Engineer: A tyrosine stands on a strand of this site, with hydrophobic residues nearby. The target is a chalcone isomerase family protein from a Xanthomonadales bacterium, possibly just one domain of it.

The target sequence is: MTRLLLLLTIGSFVPQLEAKLPKTVYVNDKEMKLCTEHTIRYALLVKIAYVGLYKPACDMNQNILEIPEKLIRFNYQVDVKASVFQELAVKYFKKNIDEELYQLYSDELKQFNKSYVDISANDSYDLFHENGKKLSLYKNKKLLGYTEWPDFAANYFKIWFGKTPAVKNLKETFSEV

The starting design, a 64-residue minibinder, is: SKEEKEKKILKALLEAVKGGNKEKVEELFSALKEVVNDDDDDDDDGDLLMLAIVYYNAIKAVNQ

Folding the sequences together gives this model.
Amino acid sequence: MTRLLLLLTIGSFVPQLEAKLPKTVYVNDKEMKLCTEHTIRYALLVKIAYVGLYKPACDMNQNILEIPEKLIRFNYQVDVKASVFQELAVKYFKKNIDEELYQLYSDELKQFNKSYVDISANDSYDLFHENGKKLSLYKNKKLLGYTEWPDFAANYFKIWFGKTPAVKNLKETFSEV
Amino acid sequence: SKEEKEKKILKALLEAVKGGNKEKVEELFSALKEVVNDDDDDDDDGDLLMLAIVYYNAIKAVNQ
């Protein structure tokens, strides 16, 4: 008279756990909604990253450089060394900013770039432009660094959305969002 | 064209990675880098950075 109890371990399945580009993200107690997305590919063959633009609301198309409250998520599908992000940032910031302004911002750019670390496949970077004043870099929702220089923070997005963008097709998709 | 050469070399590079052929990966990467660098217009910095990413991952894959 011994009942064998089979303990079925039913793990809770939560389908929104670690989605590549979740429909909603929370940052500094602010709800941000996925409004636009793009996939970066090399030579149309190699998937590099999923990119999402997040805003408090998706109800207006705007010039992305003029949006003061936005978060851009890069969900990488390949491994990327920190030096690649740093090199990209310097090269494309310089190409999109007048030489005199570049010299003004160059120390802040160097300091902010120290926050980049190596990325493994399925890691995400978030660039959060907050209230037109602050730019923060997160890796997988953990703060790596920030700047509180409003003009530098706004100009940093010219790397991707200026006249000489780092990823042309990303700018084309995100130019009015 | 440059885009046709790049795509052809990249496809061969991806096949060499699948086959674990490190020597072929290095050879094809050198050829791909030459095609990217050999254009007379200098707006290719983004492509060179993406190529560096692809190379890094290709080498890791064949060494694994």

How do they meet?

Analyst: All the structures and binding effects here are computed predictions, and none is measured. That tyrosine is the target's Tyr42. The binder's first helix lies against it and the neighbouring Leu45 and Val46. The binder's third helix also covers Tyr42, running from the target's Lys91, Tyr92 and Lys95 to its loop around Asp79.

Engineer: What happens with Leu10 to Phe in the binder's first helix, together with Asn57 to Arg in the third?

Analyst: Predicted binding is much weaker. Leu10 rests against the target's Tyr42, Leu45 and Val46, while Asn57 hydrogen-bonds to the backbone of the target's Asp79. The mutant has no reliable placement, so its contacts are unknown. Either larger side chain might fit poorly.

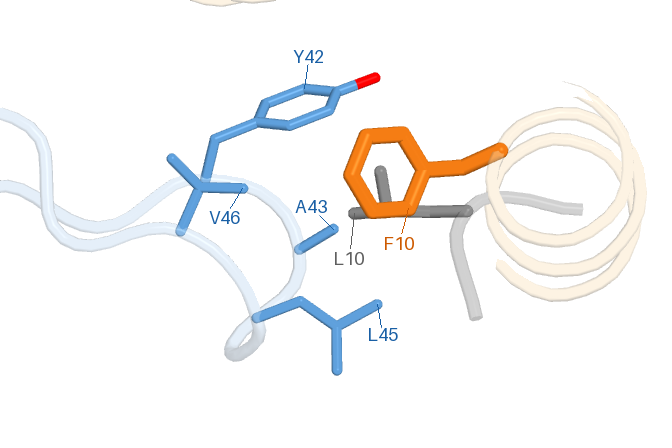
Leu10 to Phe near the target's Tyr42, Leu45 and Val46, with the old side chain gray, the new one orange and target residues blue. Each close-up shows one of several predicted models, with close polar atoms joined by dashes; the description keeps to bonds found in a majority of the models.

Engineer: And Asp42 to Glu, in the binder's acidic loop?

Analyst: This is predicted to improve binding, and it becomes the best design so far. Asp42 only grazes the target's Lys95, and Glu42 makes no lasting contact. However, the binder's Asp43 now packs against and hydrogen-bonds to the target's Tyr92, and forms a salt bridge with Lys95. The longer side chain may help indirectly, by changing how the loop lies.

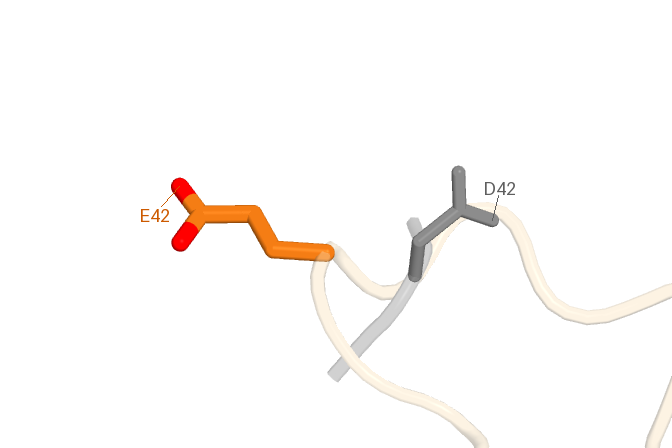
Asp42 to Glu, with the old binder overlaid on the new pose and no target residue near enough to draw.

Engineer: With Glu42 kept, what about Leu51 to Arg and Tyr56 to His, both in the third helix?

Analyst: The pair is predicted to impair binding severely. Arg51 still touches the target's Tyr42, but puts a charge where leucine offers a nonpolar surface. His56 keeps the target's Lys81 and loses Asp79. The binder's Asp43 also trades Tyr92 and Lys95 for the target's Lys168, and its Glu6 gains a hydrogen bond to Tyr42. Neither substitution can be singled out.

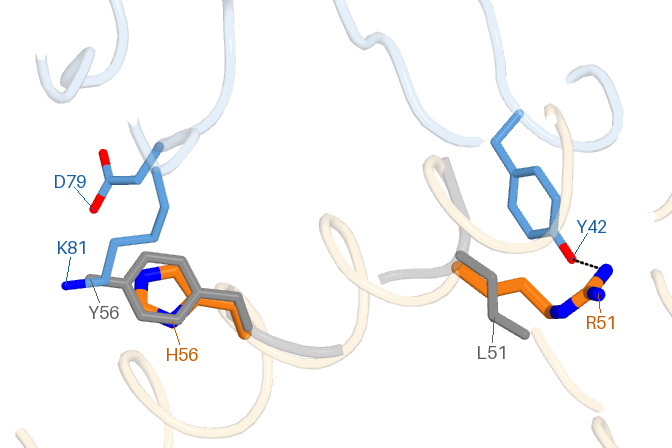
Leu51 to Arg and Tyr56 to His, with the target's Tyr42, Asp79 and Lys81.

Engineer: How do Asp47 to Tyr and Met50 to Ser fare in the same helix?

Analyst: Predicted binding is far weaker. Tyr47 packs against the target's Tyr42, which the aspartate hardly reaches. But Met50 spans the target's Ile40, Tyr42 and Val167, and the small, polar serine retains only Tyr42. The binder's Asp43 also leaves Tyr92. Lost hydrophobic cover is a plausible cause, though the tyrosine could contribute.

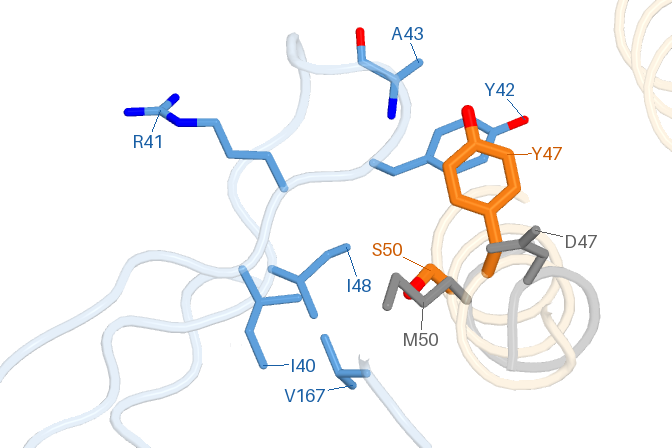
Asp47 to Tyr and Met50 to Ser, near the target's Ile40, Tyr42 and Val167.

Engineer: What about Asp45 to Ser with Ile53 to Val, also in the third helix?

Analyst: Together they are predicted to impair binding. Ser45 exchanges salt bridges with the target's Lys91 and Lys95 for a hydrogen bond to Lys95. Val53 meets the same target valines as isoleucine, Val78, Val80 and Val84, with less bulk. The binder's Lys7 picks up the target's Leu44, while its Asp43 loses Tyr92. The missing charge or looser packing could be responsible.

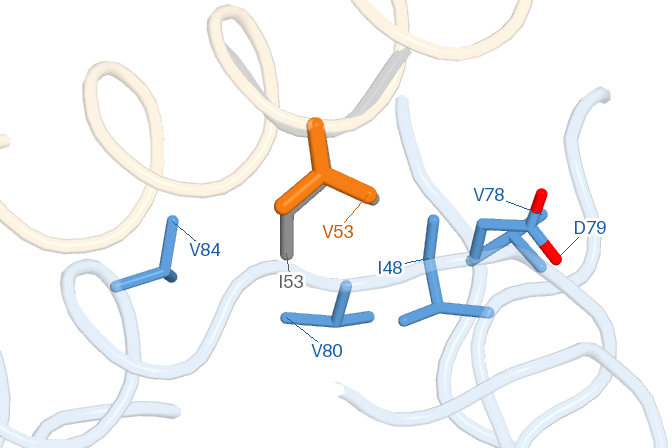
Ile53 to Val, beside the target's Val78, Val80 and Val84.

Engineer: Suppose Lys11 to Tyr in the first helix comes with Tyr56 to Glu in the third?

Analyst: Predicted binding is weaker. Tyr11 touches the target's Leu45, as the lysine does. Glu56 gives up the ring's packing against the target's Asp79 and Lys81, and Asp79 may repel it. The binder's Leu10 also slips off the target's Val46, and its Asp43 stops packing on Tyr92. I suspect position 56, but it is not isolated.

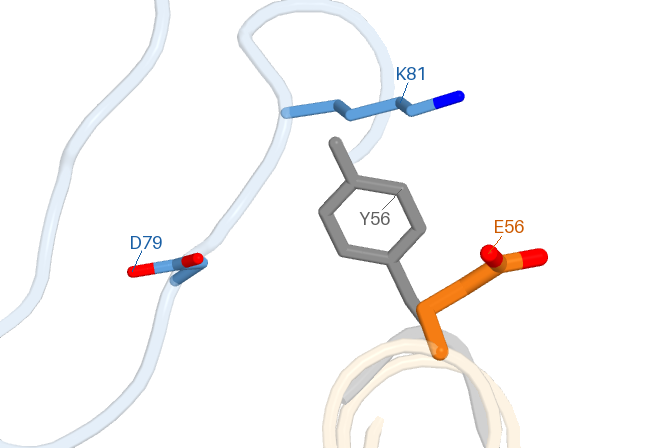
Tyr56 to Glu, with the target's Asp79 and Lys81.

Engineer: And Leu10 to Phe paired with Leu51 to Lys?

Analyst: Predicted binding is much weaker, and no dependable pose emerges. Both leucines normally lie against the target's Tyr42, from different helices. Extra bulk at one or charge at the other may disrupt that packing, but there are no new contacts to judge by.

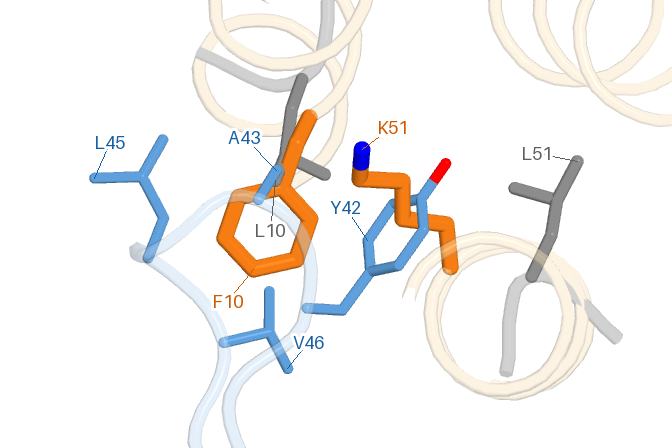
Leu10 to Phe and Leu51 to Lys, overlaid on the earlier design's pose, near the target's Tyr42, Leu45 and Val46.

Engineer: What does Met50 to Leu do alone?

Analyst: It is predicted to impair binding. Leucine keeps the target's Ile40 and Tyr42 but touches Ile48 in place of Val167, and the binder's Asp43 loses Tyr92. Both side chains are hydrophobic, so methionine's flexible, unbranched shape probably matters.

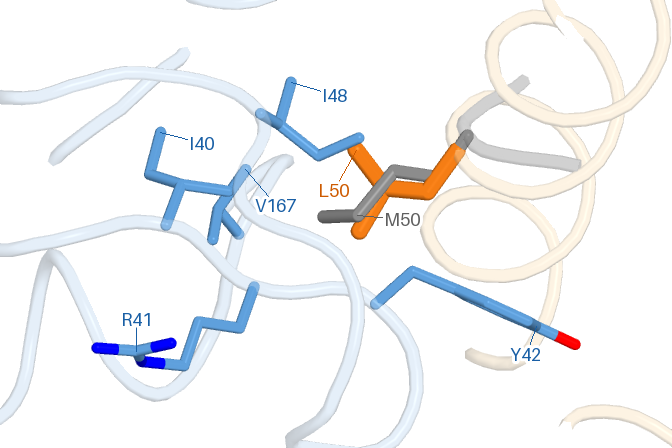
Met50 to Leu, among the target's Ile40, Tyr42, Ile48 and Val167.

Engineer: How about Leu10 to Glu with Tyr56 to Arg?

Analyst: A large loss of binding is predicted. The mutant cannot be positioned with confidence. Glutamate would bring a charge to the target's hydrophobic Leu45 and Val46, and arginine removes the ring lying against its Asp79 and Lys81. Either could be costly.

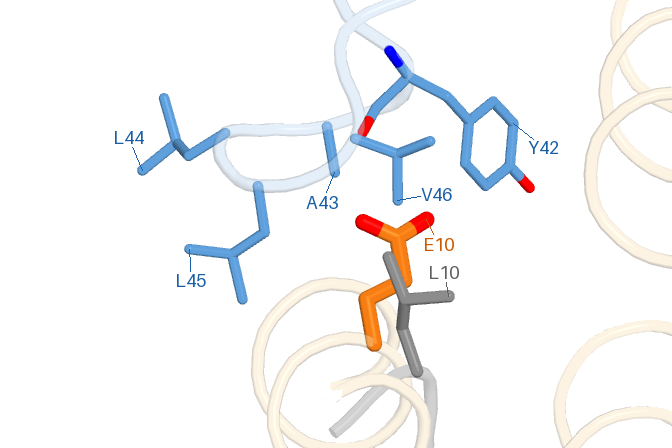
Leu10 to Glu, near the target's Tyr42, Leu45 and Val46.

Engineer: And Asp45 to Ser by itself?

Analyst: Predicted binding is weaker. Serine still touches the target's Lys91 and hydrogen-bonds to Tyr92, but the salt bridges to Lys91 and Lys95 disappear, as does the packing of the binder's Asp43 on Tyr92. These lysines seem to favor a negative charge opposite them. This substitution could also account for the earlier result with Val53.

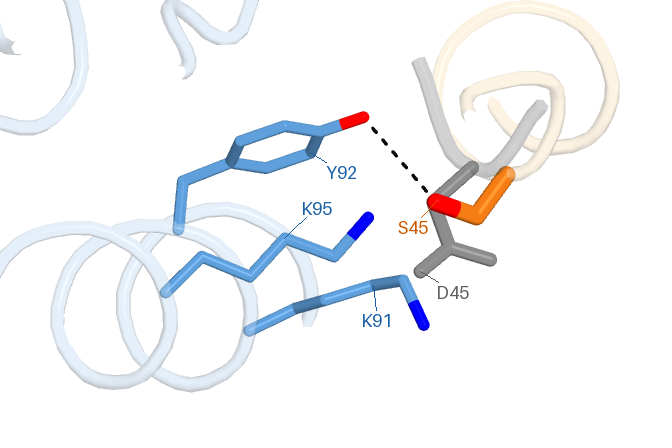
Asp45 to Ser, facing the target's Lys91, Tyr92 and Lys95.

Engineer: What comes of Val36 to Tyr, in the second helix?

Analyst: Predicted binding is about the same, so Val36 stays. Valine only brushes the target's Tyr42, whereas tyrosine hydrogen-bonds to it. That bond may do little more than replace one with water.

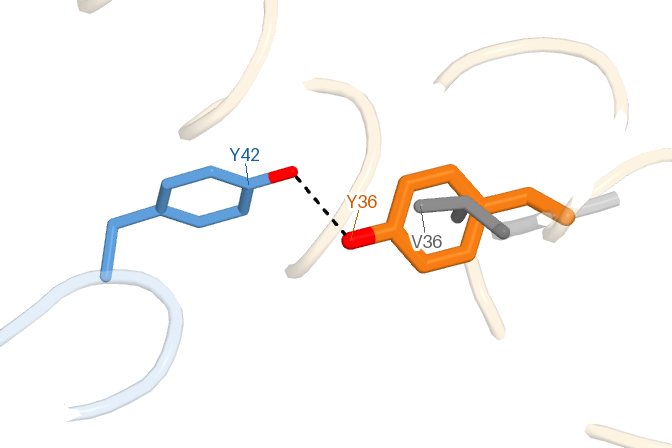
Val36 to Tyr, beside the target's Tyr42.

Engineer: And Gly46 to Ile, early in the third helix?

Analyst: It leaves predicted binding essentially unchanged and is not kept. The backbone hydrogen bond to the target's Tyr92 survives, and the new side chain packs against Tyr92 and Ala166. Meanwhile, the binder's Met50 loses the target's Ile40 and Val167, so gain and loss may cancel.

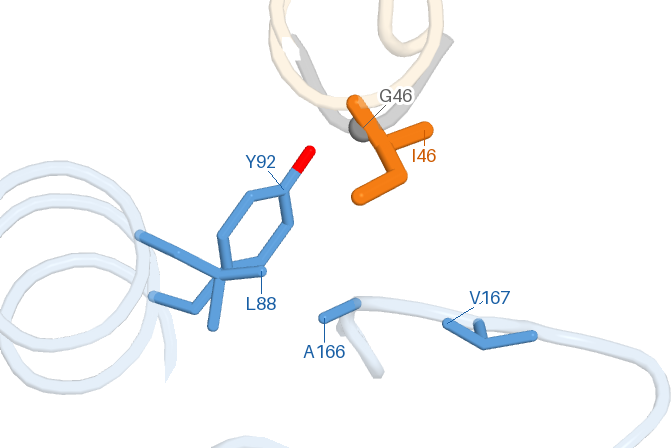
Gly46 to Ile, near the target's Tyr92, Ala166 and Val167.

Engineer: What about Asp45 to Glu with Leu49 to Asp, a turn apart on that helix?

Analyst: Predicted binding holds roughly level, and neither is adopted. Glu45 keeps the salt bridges to the target's Lys91 and Lys95. Leu49 lies against the target's Glu87 and Leu88, whereas Asp49 keeps Leu88, pairs with Lys91 and hydrogen-bonds to Tyr92. The binder's Asp43 loses Tyr92 and Lys95, so the acids may simply be redistributing the work.

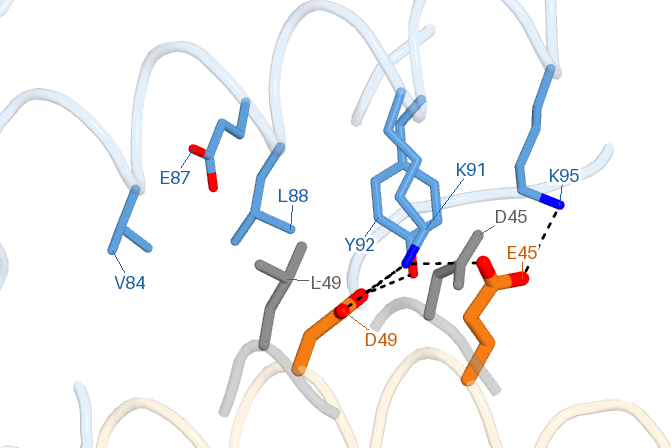
Asp45 to Glu and Leu49 to Asp, with the target's Leu88, Lys91, Tyr92 and Lys95.

Engineer: What if Gly46 to Ile comes with Glu6 to Leu in the first helix?

Analyst: Predicted binding is stronger, making this the best design so far. Ile46 again adds packing on the target's Tyr92 and Ala166. Glu6 scarcely meets the target's Tyr42, and Leu6 only skims Tyr42 and Ala43. Elsewhere, the binder's Asp47 now packs against and hydrogen-bonds to Tyr42, and its Glu3 reaches the target's Leu44. Its Leu10 and Lys11 lose the target's Leu45, and its Met50 loses Ile40.

Since Ile46 alone makes little difference, Leu6 appears to matter, perhaps by letting the helices settle differently. Whether it needs Ile46 is unknown.

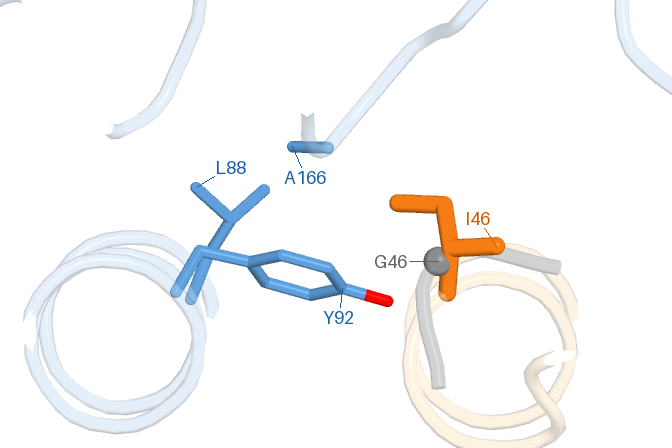
Gly46 to Ile, with the target's Leu88, Tyr92 and Ala166.

Engineer: With Leu6, Glu42 and Ile46 in place, how does Met50 to Leu fare?

Analyst: Here it is predicted to impair binding greatly. Both residues touch the target's Tyr42 and Ile48, so their own contacts do not explain it. The binder's Asp47 loses Tyr42 and its Leu49 loses the target's Val84, although its Leu10 regains Leu45 and its Val54 meets Tyr42. The branched side chain may shift the helix.

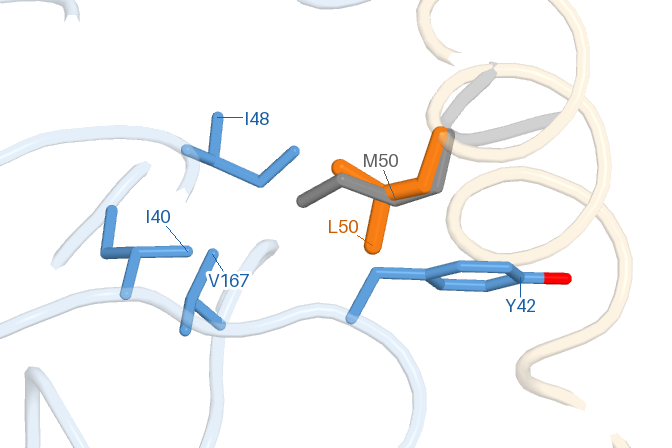
Met50 to Leu, near the target's Tyr42 and Ile48.

Engineer: And Glu3 to Met, near the start of the first helix?

Analyst: No real change in binding is predicted, so Glu3 stays. Glutamate touches the target's Ala43 and Leu44, and methionine only Ala43. The binder's Lys7 moves from the target's Leu45 to Ala43. This edge of the interface seems tolerant.

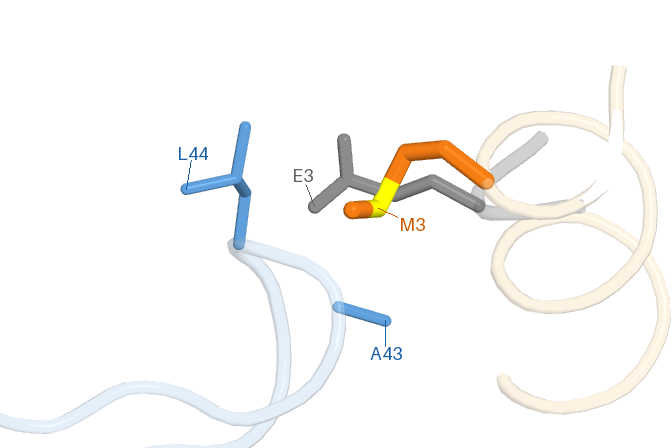
Glu3 to Met, beside the target's Ala43 and Leu44.

Engineer: Which design comes out best overall?

Analyst: The one carrying Glu6 to Leu, Asp42 to Glu and Gly46 to Ile. Its predicted binding is much stronger than the starting design's, and its interface is modelled with confidence.

Its sequence is: SKEEKLKKILKALLEAVKGGNKEKVEELFSALKEVVNDDDDEDDDIDLLMLAIVYYNAIKAVNQ

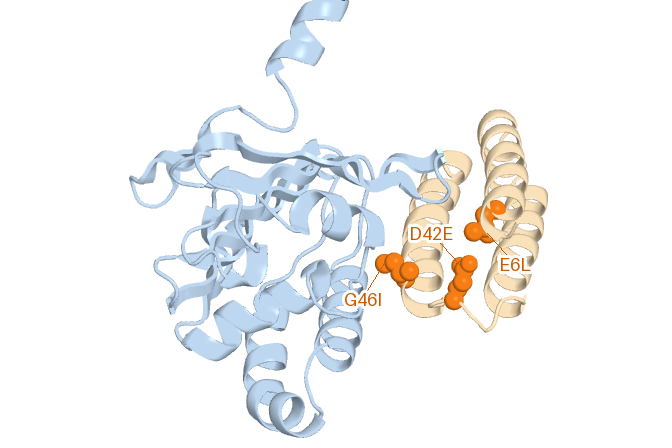
The final complex, with the target pale blue, the binder pale orange and side chains that differ from the start as orange spheres.

Engineer: So what does this target want from a binder?

Analyst: The predictions favor hydrophobic cover around the target's Tyr42, from the binder's Leu10, Met50 and Leu51, with a hydrogen bond from Asp47. Methionine at 50 has the clearest support, since even leucine does worse in both backgrounds. They also favor acids facing the target's Lys91 and Lys95, supplied by the binder's Asp43 and Asp45. The binder's Glu42 seems to help indirectly, and Leu6 with Ile46 is favored as a pair.

Farther along, the best design sets Ile53 against the target's valines, with Tyr56, Asn57 and Lys60 around the target's Asp79, though none of these is tested alone.

The predictions argue against serine at binder position 45 and leucine at 50. More tentatively, because the evidence comes from paired substitutions, they disfavor bulk or charge at 10, positive charge at 51, serine at 50 and replacing Tyr56. An added contact is not enough in itself, so each substitution should be judged by what happens across the whole interface.